Designing an antibody against ribosomal protein eL31

How does an antibody grip a surface crowded with charges? Our site on Aeropyrum pernix eL31, a protein of the large ribosomal subunit, mixes arginines, lysines and acids with nonpolar side chains. Burying a charge strips away its water, and a binder has to repay that cost.

The target sequence is: MPSEGTWVYVVNLRRVYWGRRTRRAIRAVRMVREFVRRHTKADEVVIDNELNNYIWSRSREKPPARVKIIVSIREEEPEEGGERIRKAVVRLAGRKLRPGRYKG

We start from this antibody Fv: VH: QVQLQQSGPRLVRPSQTLSLTCAISGDSVSSNSAAWSWIRQSPSRGLEWLGRTYYRSDWYNDYAVSVKSRITVNPDTSRNQFTLQLNSVTPEDTALYYCARHDYDSEGYYFDYWGQGTLVTVSS VL: QSALTQPASVSGSPGQSITISCTGTSSDVGGYNYVSWYQQHPDKAPKVLLYEVSNRPSGVSSRFSGSKSGNTASLTISGLQAEDQADYHCSSYTSSSTYVFGGGTKLTVL

This is the structural model for those sequences.
Amino acid sequence: MPSEGTWVYVVNLRRVYWGRRTRRAIRAVRMVREFVRRHTKADEVVIDNELNNYIWSRSREKPPARVKIIVSIREEEPEEGGERIRKAVVRLAGRKLRPGRYKG
Amino acid sequence: QVQLQQSGPRLVRPSQTLSLTCAISGDSVSSNSAAWSWIRQSPSRGLEWLGRTYYRSDWYNDYAVSVKSRITVNPDTSRNQFTLQLNSVTPEDTALYYCARHDYDSEGYYFDYWGQGTLVTVSS
Amino acid sequence: QSALTQPASVSGSPGQSITISCTGTSSDVGGYNYVSWYQQHPDKAPKVLLYEVSNRPSGVSSRFSGSKSGNTASLTISGLQAEDQADYHCSSYTSSSTYVFGGGTKLTVL
């Protein structure tokens, strides 16, 4: 069972344009977070500063229609007890990277 | 062809502000795919990333925790350059300072172009 | 003290292969595939050899290869040549949107 790794996805964000204009960038970031949870089963999703700024780059009303992301998954142990946490860190992917799983 | 050309002071007294400049040719400091970093190198600590500035419809910065309280990295679009200011320097800030580019249009996160380096000595 | 641990030096003879290690934590090397390697000759700026663990930019010899296991990344140089004598630095992007470097490894070609 793969528990850690790196994946590249392209996320379609066009549906944010069907709602309120003033909330489109907020919804775009939320869509990326939900996409990552669904596809990687992450318990916690961290959006890198550069990716967040890219989504807001034109205005809150004009997020990009698609965004290529690179997602790194790791498992962390809590301080004391409890179960391990799957944590995803999501960054803006380079344009030349092909979607799919990446390993070293 | 991208080139980074550095200038700035070489001898700074403790408690003063270090100021360095990196001039860019072959690209724009406001490129929407690039980010512009300062990295220093000393024998005792090796390479140390300090911070960056980049433009994504507005200007943003990220700084290393170790210097965050003292550092500012600013663009200058009219001169196509970016600067490092490091306040309240001590002899531990003595190092060879590089500027470098990272461009997300490449396949990954690496510094593809570097300046020639500027040796900075902090001594009384 | 550097954030990533590398051996201070390594040596090999022409034609041999050598490996340089880079050990970090689950917050950098171990958790993500954002490791890069740089070669630095005396009085020169670093030059990238590998990015994202094992990828070579255009113009970098296939004699340079990379891998990762757990919290440790490795650079392997096969077919050592005299011009490979240099310092080698690993780096990693982190979960805090920063970069960290290793302390560097001096490679001596005997």

Numbering is sequential along each chain. Structures and outcomes alike are computed, not measured, with each edit's effect inferred from the predicted interface.

The starting antibody has no reliable pose. Looking at our first step, light-chain G to D at position 31, Y to W at 32 and S to D at 96, the predicted binding verdict is neutral. Added acids and a larger ring leave it just as poorly placed, and we keep the start.

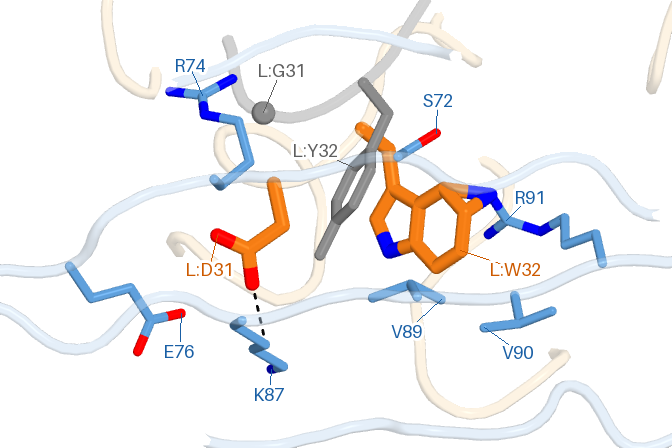
Light-chain Y to W at 32 and G to D at 31, old side chains gray and new orange, with target residues including R74, V89 and R91 in blue. Throughout, dashed lines are the polar contacts of just the one model drawn; the description keeps to bonds found in a majority of the models.

Light-chain G to D at position 31, Y to W at 32 and Y to F at 34 are expected to leave affinity equally poor. There are still no trustworthy contacts to interpret, but this variant becomes the current lead.

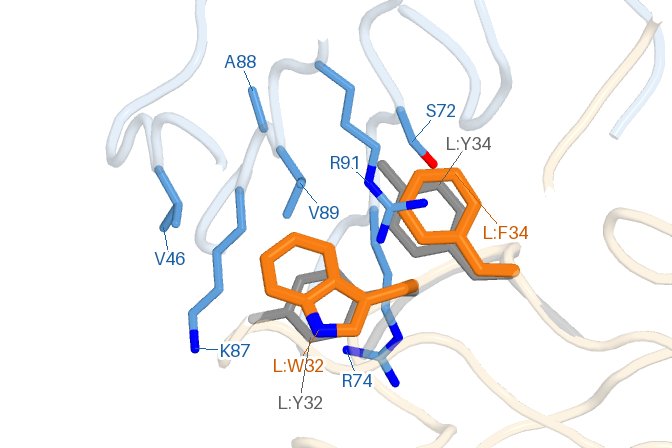
Light-chain Y to W at 32 and Y to F at 34 with target V89 and R91, the old binder overlaid on the new pose.

For light-chain D to Y at position 31 and E to V at 52, the prediction flags no apparent change in affinity. Trading two acids for uncharged side chains yields no settled pose, and both edits are dropped.

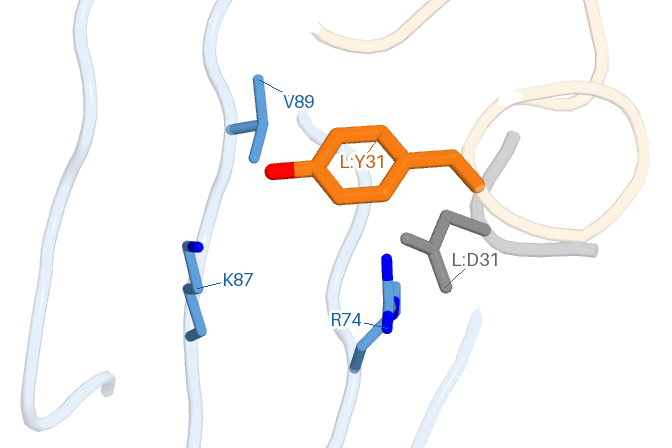
Light-chain D to Y at 31 with target R74, K87 and V89, the old binder overlaid on the new pose.

Against the current lead, light-chain F to Y at position 34 ties on predicted affinity. With the antibody's placement still uncertain, restoring the hydroxyl tells us little, and phenylalanine stays.

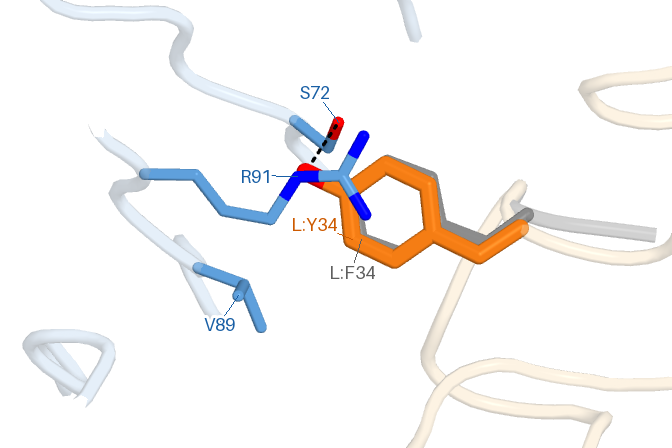
Light-chain F to Y at 34 with target S72, V89 and R91.

Looking at light-chain D to G at position 31 and S to Y at 95, the computed verdict is favorable. A credible pose emerges, where the tyrosine rests on target V89 and the glycine grazes target R74. Covering valine with a ring may help, as may a more flexible loop, but we cannot separate the two. Both carry forward.

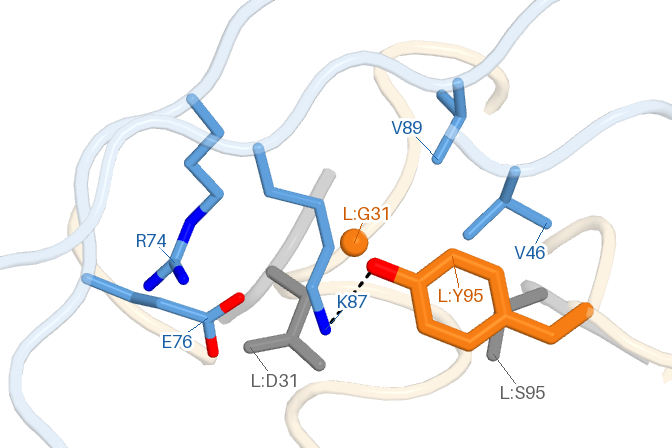
Light-chain D to G at 31 and S to Y at 95 with target V46, R74 and V89.

Heavy-chain N to D at position 32 and E to F at 107, with light-chain F to Y at 34, S to D at 96 and Y to W at 99, are expected to raise affinity slightly. The pose shifts, and both heavy-chain positions, previously idle, find partners. Heavy-chain D32 forms a salt bridge with target R95, while heavy-chain F107 settles against target T6, V8, I70, L97, Y102 and G104, a largely nonpolar patch suited to a ring.

Light-chain Y34 gives up target I70 but adds a hydrogen bond to its packing against target R91. Light-chain position 99 loses its own bond to that arginine, and light-chain D96 now brushes target N49. Such trades may explain the small gain. All five edits stay.

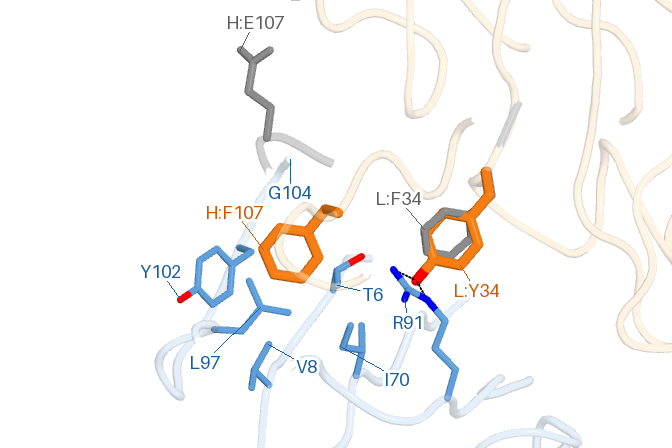
Heavy-chain E to F at 107 and light-chain F to Y at 34 with target I70, R91 and Y102, the old binder overlaid on the new pose.

For light-chain S to D at position 27, N to D at 33 and S to T at 36, the prediction flags little change in affinity. Position 33 exchanges a hydrogen bond to target S72 for a salt bridge with target R74, perhaps an even trade. The other two make no lasting contact, and none is kept.

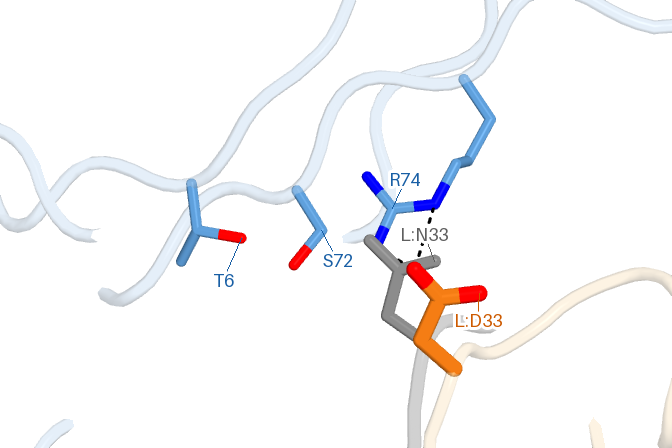
Light-chain N to D at 33 with target S72 and R74.

Against the current lead, heavy-chain F to W at position 107 with light-chain W to Y at 99 loses slightly on predicted affinity. The larger ring covers most of the same patch and gains a backbone hydrogen bond to target R91, while position 99 stays out of contact. These contacts don't explain the loss, and we drop the pair.

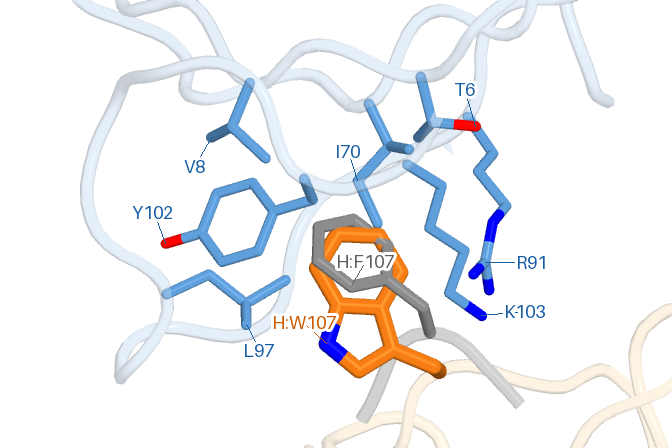
Heavy-chain F to W at 107 with target T6, I70, R91 and Y102.

Looking at light-chain G to S at position 31, the modelled verdict is slightly unfavorable. Glycine skims target R74, E76 and V89; serine instead hydrogen-bonds to target K87, while light-chain N33 loses its bond to target S72. The loop may prefer a shape that glycine adopts more easily. Glycine stays.

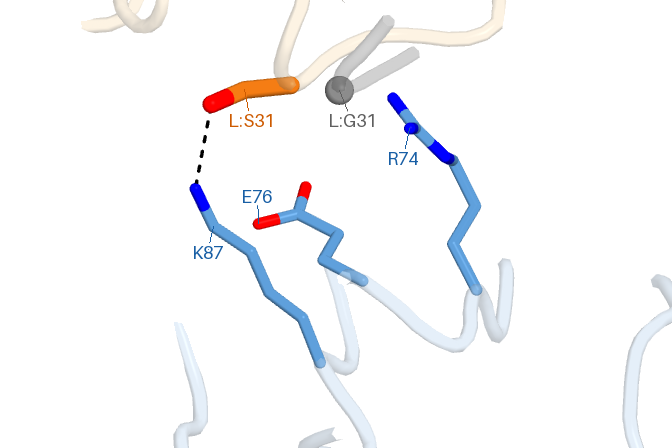
Light-chain G to S at 31 with target R74, E76 and K87.

Heavy-chain S to D at position 33, with light-chain N to D at 55 and W to Y at 99, is expected to lower affinity. From positions with little or no previous contact, the acids form salt bridges with target R95 and K103 respectively. Position 99 remains unengaged, and the bond from light-chain N33 to target S72 goes again. The bridges may not repay the water they displace, though no edit is isolated here. We keep none.

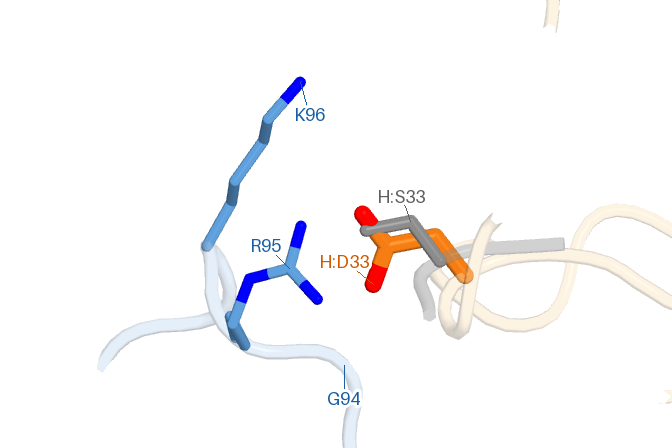
Heavy-chain S to D at 33 with target G94, R95 and K96.

For heavy-chain A to S at position 35, with light-chain N to D at 33, S to T at 36, E to Y at 52 and D to S at 96, the prediction flags an affinity gain. Where glutamate only grazed the target, light-chain Y52 hydrogen-bonds to target T6 and S72 and lies against T6 and K103. Light-chain position 33 again swaps target S72 for R74. Heavy-chain position 35 and light-chain position 96 lose faint contacts, and light-chain T36 makes none. The edits at 33 and 36 were part of a neutral step earlier, so the tyrosine is a plausible, unproven, contributor. All five carry forward.

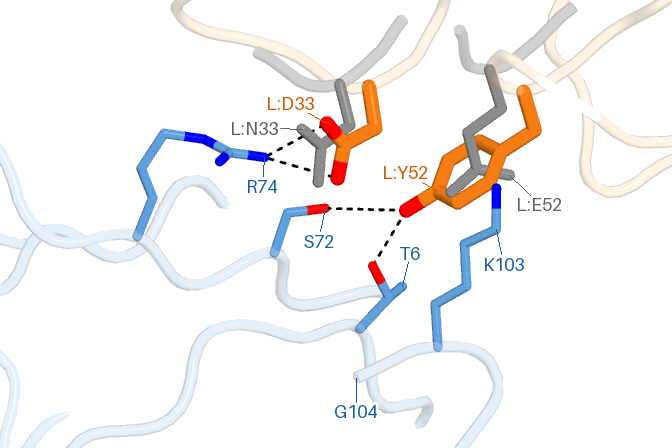
Light-chain E to Y at 52 and N to D at 33 with target T6, S72, R74 and K103.

Against the current lead, heavy-chain R to K at position 101 with Y to W at 109 roughly ties on predicted affinity. Tryptophan keeps tyrosine's packing against target R91 but loses its hydrogen bond to target E50. Position 101 has no stable contact either way, and the lead stands.

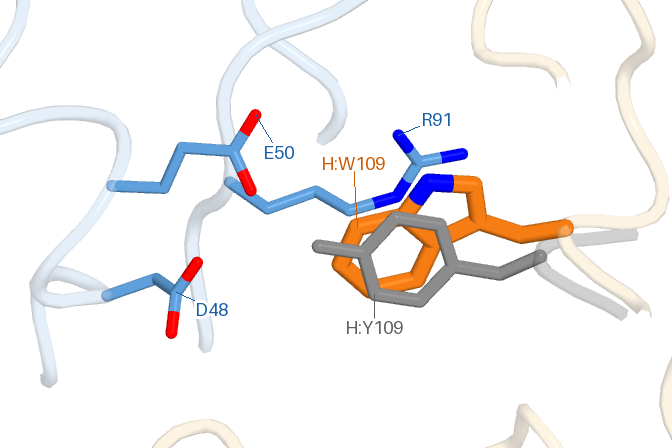
Heavy-chain Y to W at 109 with target D48, E50 and R91.

Looking at heavy-chain S to A at position 35 and D to K at 58, with light-chain S to K at 26, the computed verdict is unfavorable. The alanine touches nothing steadily, while heavy-chain K58 newly reaches target S57 and light-chain K26 forms a salt bridge with target E79. However, light-chain G31 loses its backbone bond to target R74, and light-chain W32 and Y52 lose packing against target R91 and T6 respectively. Those losses may outweigh the additions, and the edits are dropped.

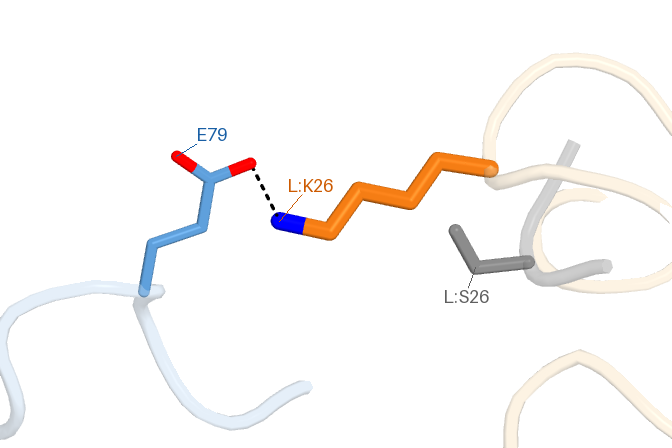
Light-chain S to K at 26 with target E79.

Heavy-chain S to A at position 35 and Y to W at 109, with light-chain R to K at 56, are expected to raise affinity. Only the tryptophan contacts the target, again keeping R91 and giving up E50. It was part of a tie before, and other contacts are lost here, so the interface offers no clear explanation. All three join the lead.

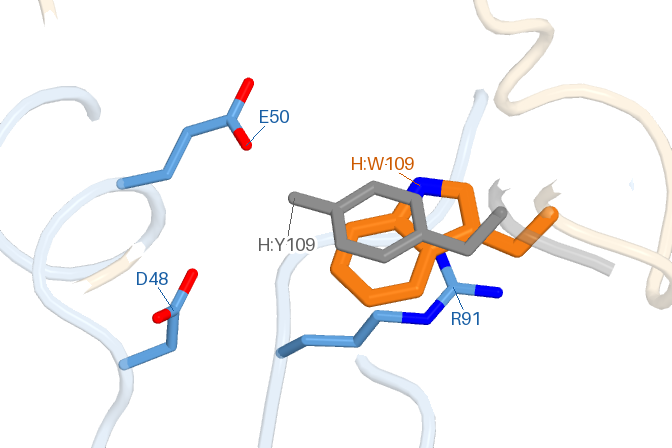
Heavy-chain Y to W at 109 alongside target D48, E50 and R91.

For light-chain Y to K at position 93, the prediction flags an affinity loss. Tyrosine both hydrogen-bonds to target D48 and packs against it. Lysine offers a salt bridge instead, and light-chain W32 also loses contact with that acid. A rigid ring with a hydroxyl seems to fit here better than a flexible charge, and tyrosine stays.

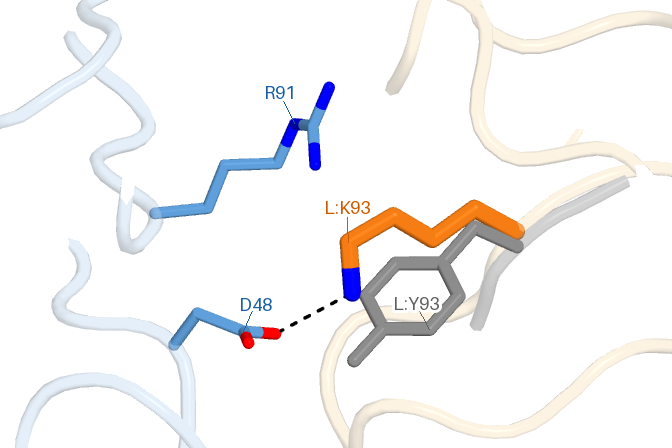
Light-chain Y to K at 93 with target D48 and R91.

Against the current lead, heavy-chain H to Q at position 102 wins slightly on predicted affinity. Neither side chain holds a target contact, so any effect is presumably indirect, perhaps through loop shape. We keep it.

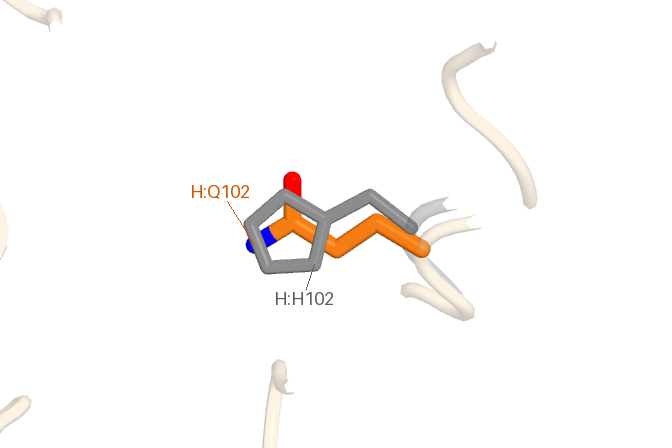
Heavy-chain H to Q at 102, with no target residue close enough to draw.

That variant is our best overall, predicted to bind far better than the start, although its modelled interface carries only moderate confidence.

Its sequence is: VH: QVQLQQSGPRLVRPSQTLSLTCAISGDSVSSDSAAWSWIRQSPSRGLEWLGRTYYRSDWYNDYAVSVKSRITVNPDTSRNQFTLQLNSVTPEDTALYYCARQDYDSFGWYFDYWGQGTLVTVSS VL: QSALTQPASVSGSPGQSITISCTGTSSDVGGWDYVTWYQQHPDKAPKVLLYYVSNKPSGVSSRFSGSKSGNTASLTISGLQAEDQADYHCSSYTYSSTWVFGGGTKLTVL

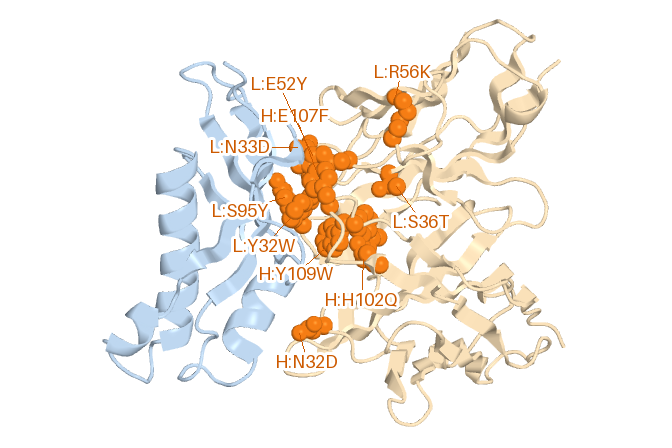
The final complex, target pale blue and binder pale orange, with side chains that differ from the start as orange spheres.

So what does this target want? The predictions favor aromatic side chains, even against its charged residues. Light-chain W32 and Y34 and heavy-chain W109 gather around target R91, and heavy-chain F107 covers target T6 and Y102. Tyrosines combine packing with hydrogen bonds: light-chain Y52 at target T6 and S72, light-chain Y93 at target D48, light-chain Y95 at target V46 and K87, and heavy-chain Y104 at target E50. The favored design also pairs two acids, heavy-chain D32 and light-chain D33, with target R95 and R74, though neither was tested alone.

The predictions lean slightly toward glycine at light-chain position 31 and glutamine at heavy-chain position 102. They argue against replacing light-chain Y93 with lysine, and against adding charges merely because an opposite charge is within reach, especially when existing packing and hydrogen bonds are lost in exchange.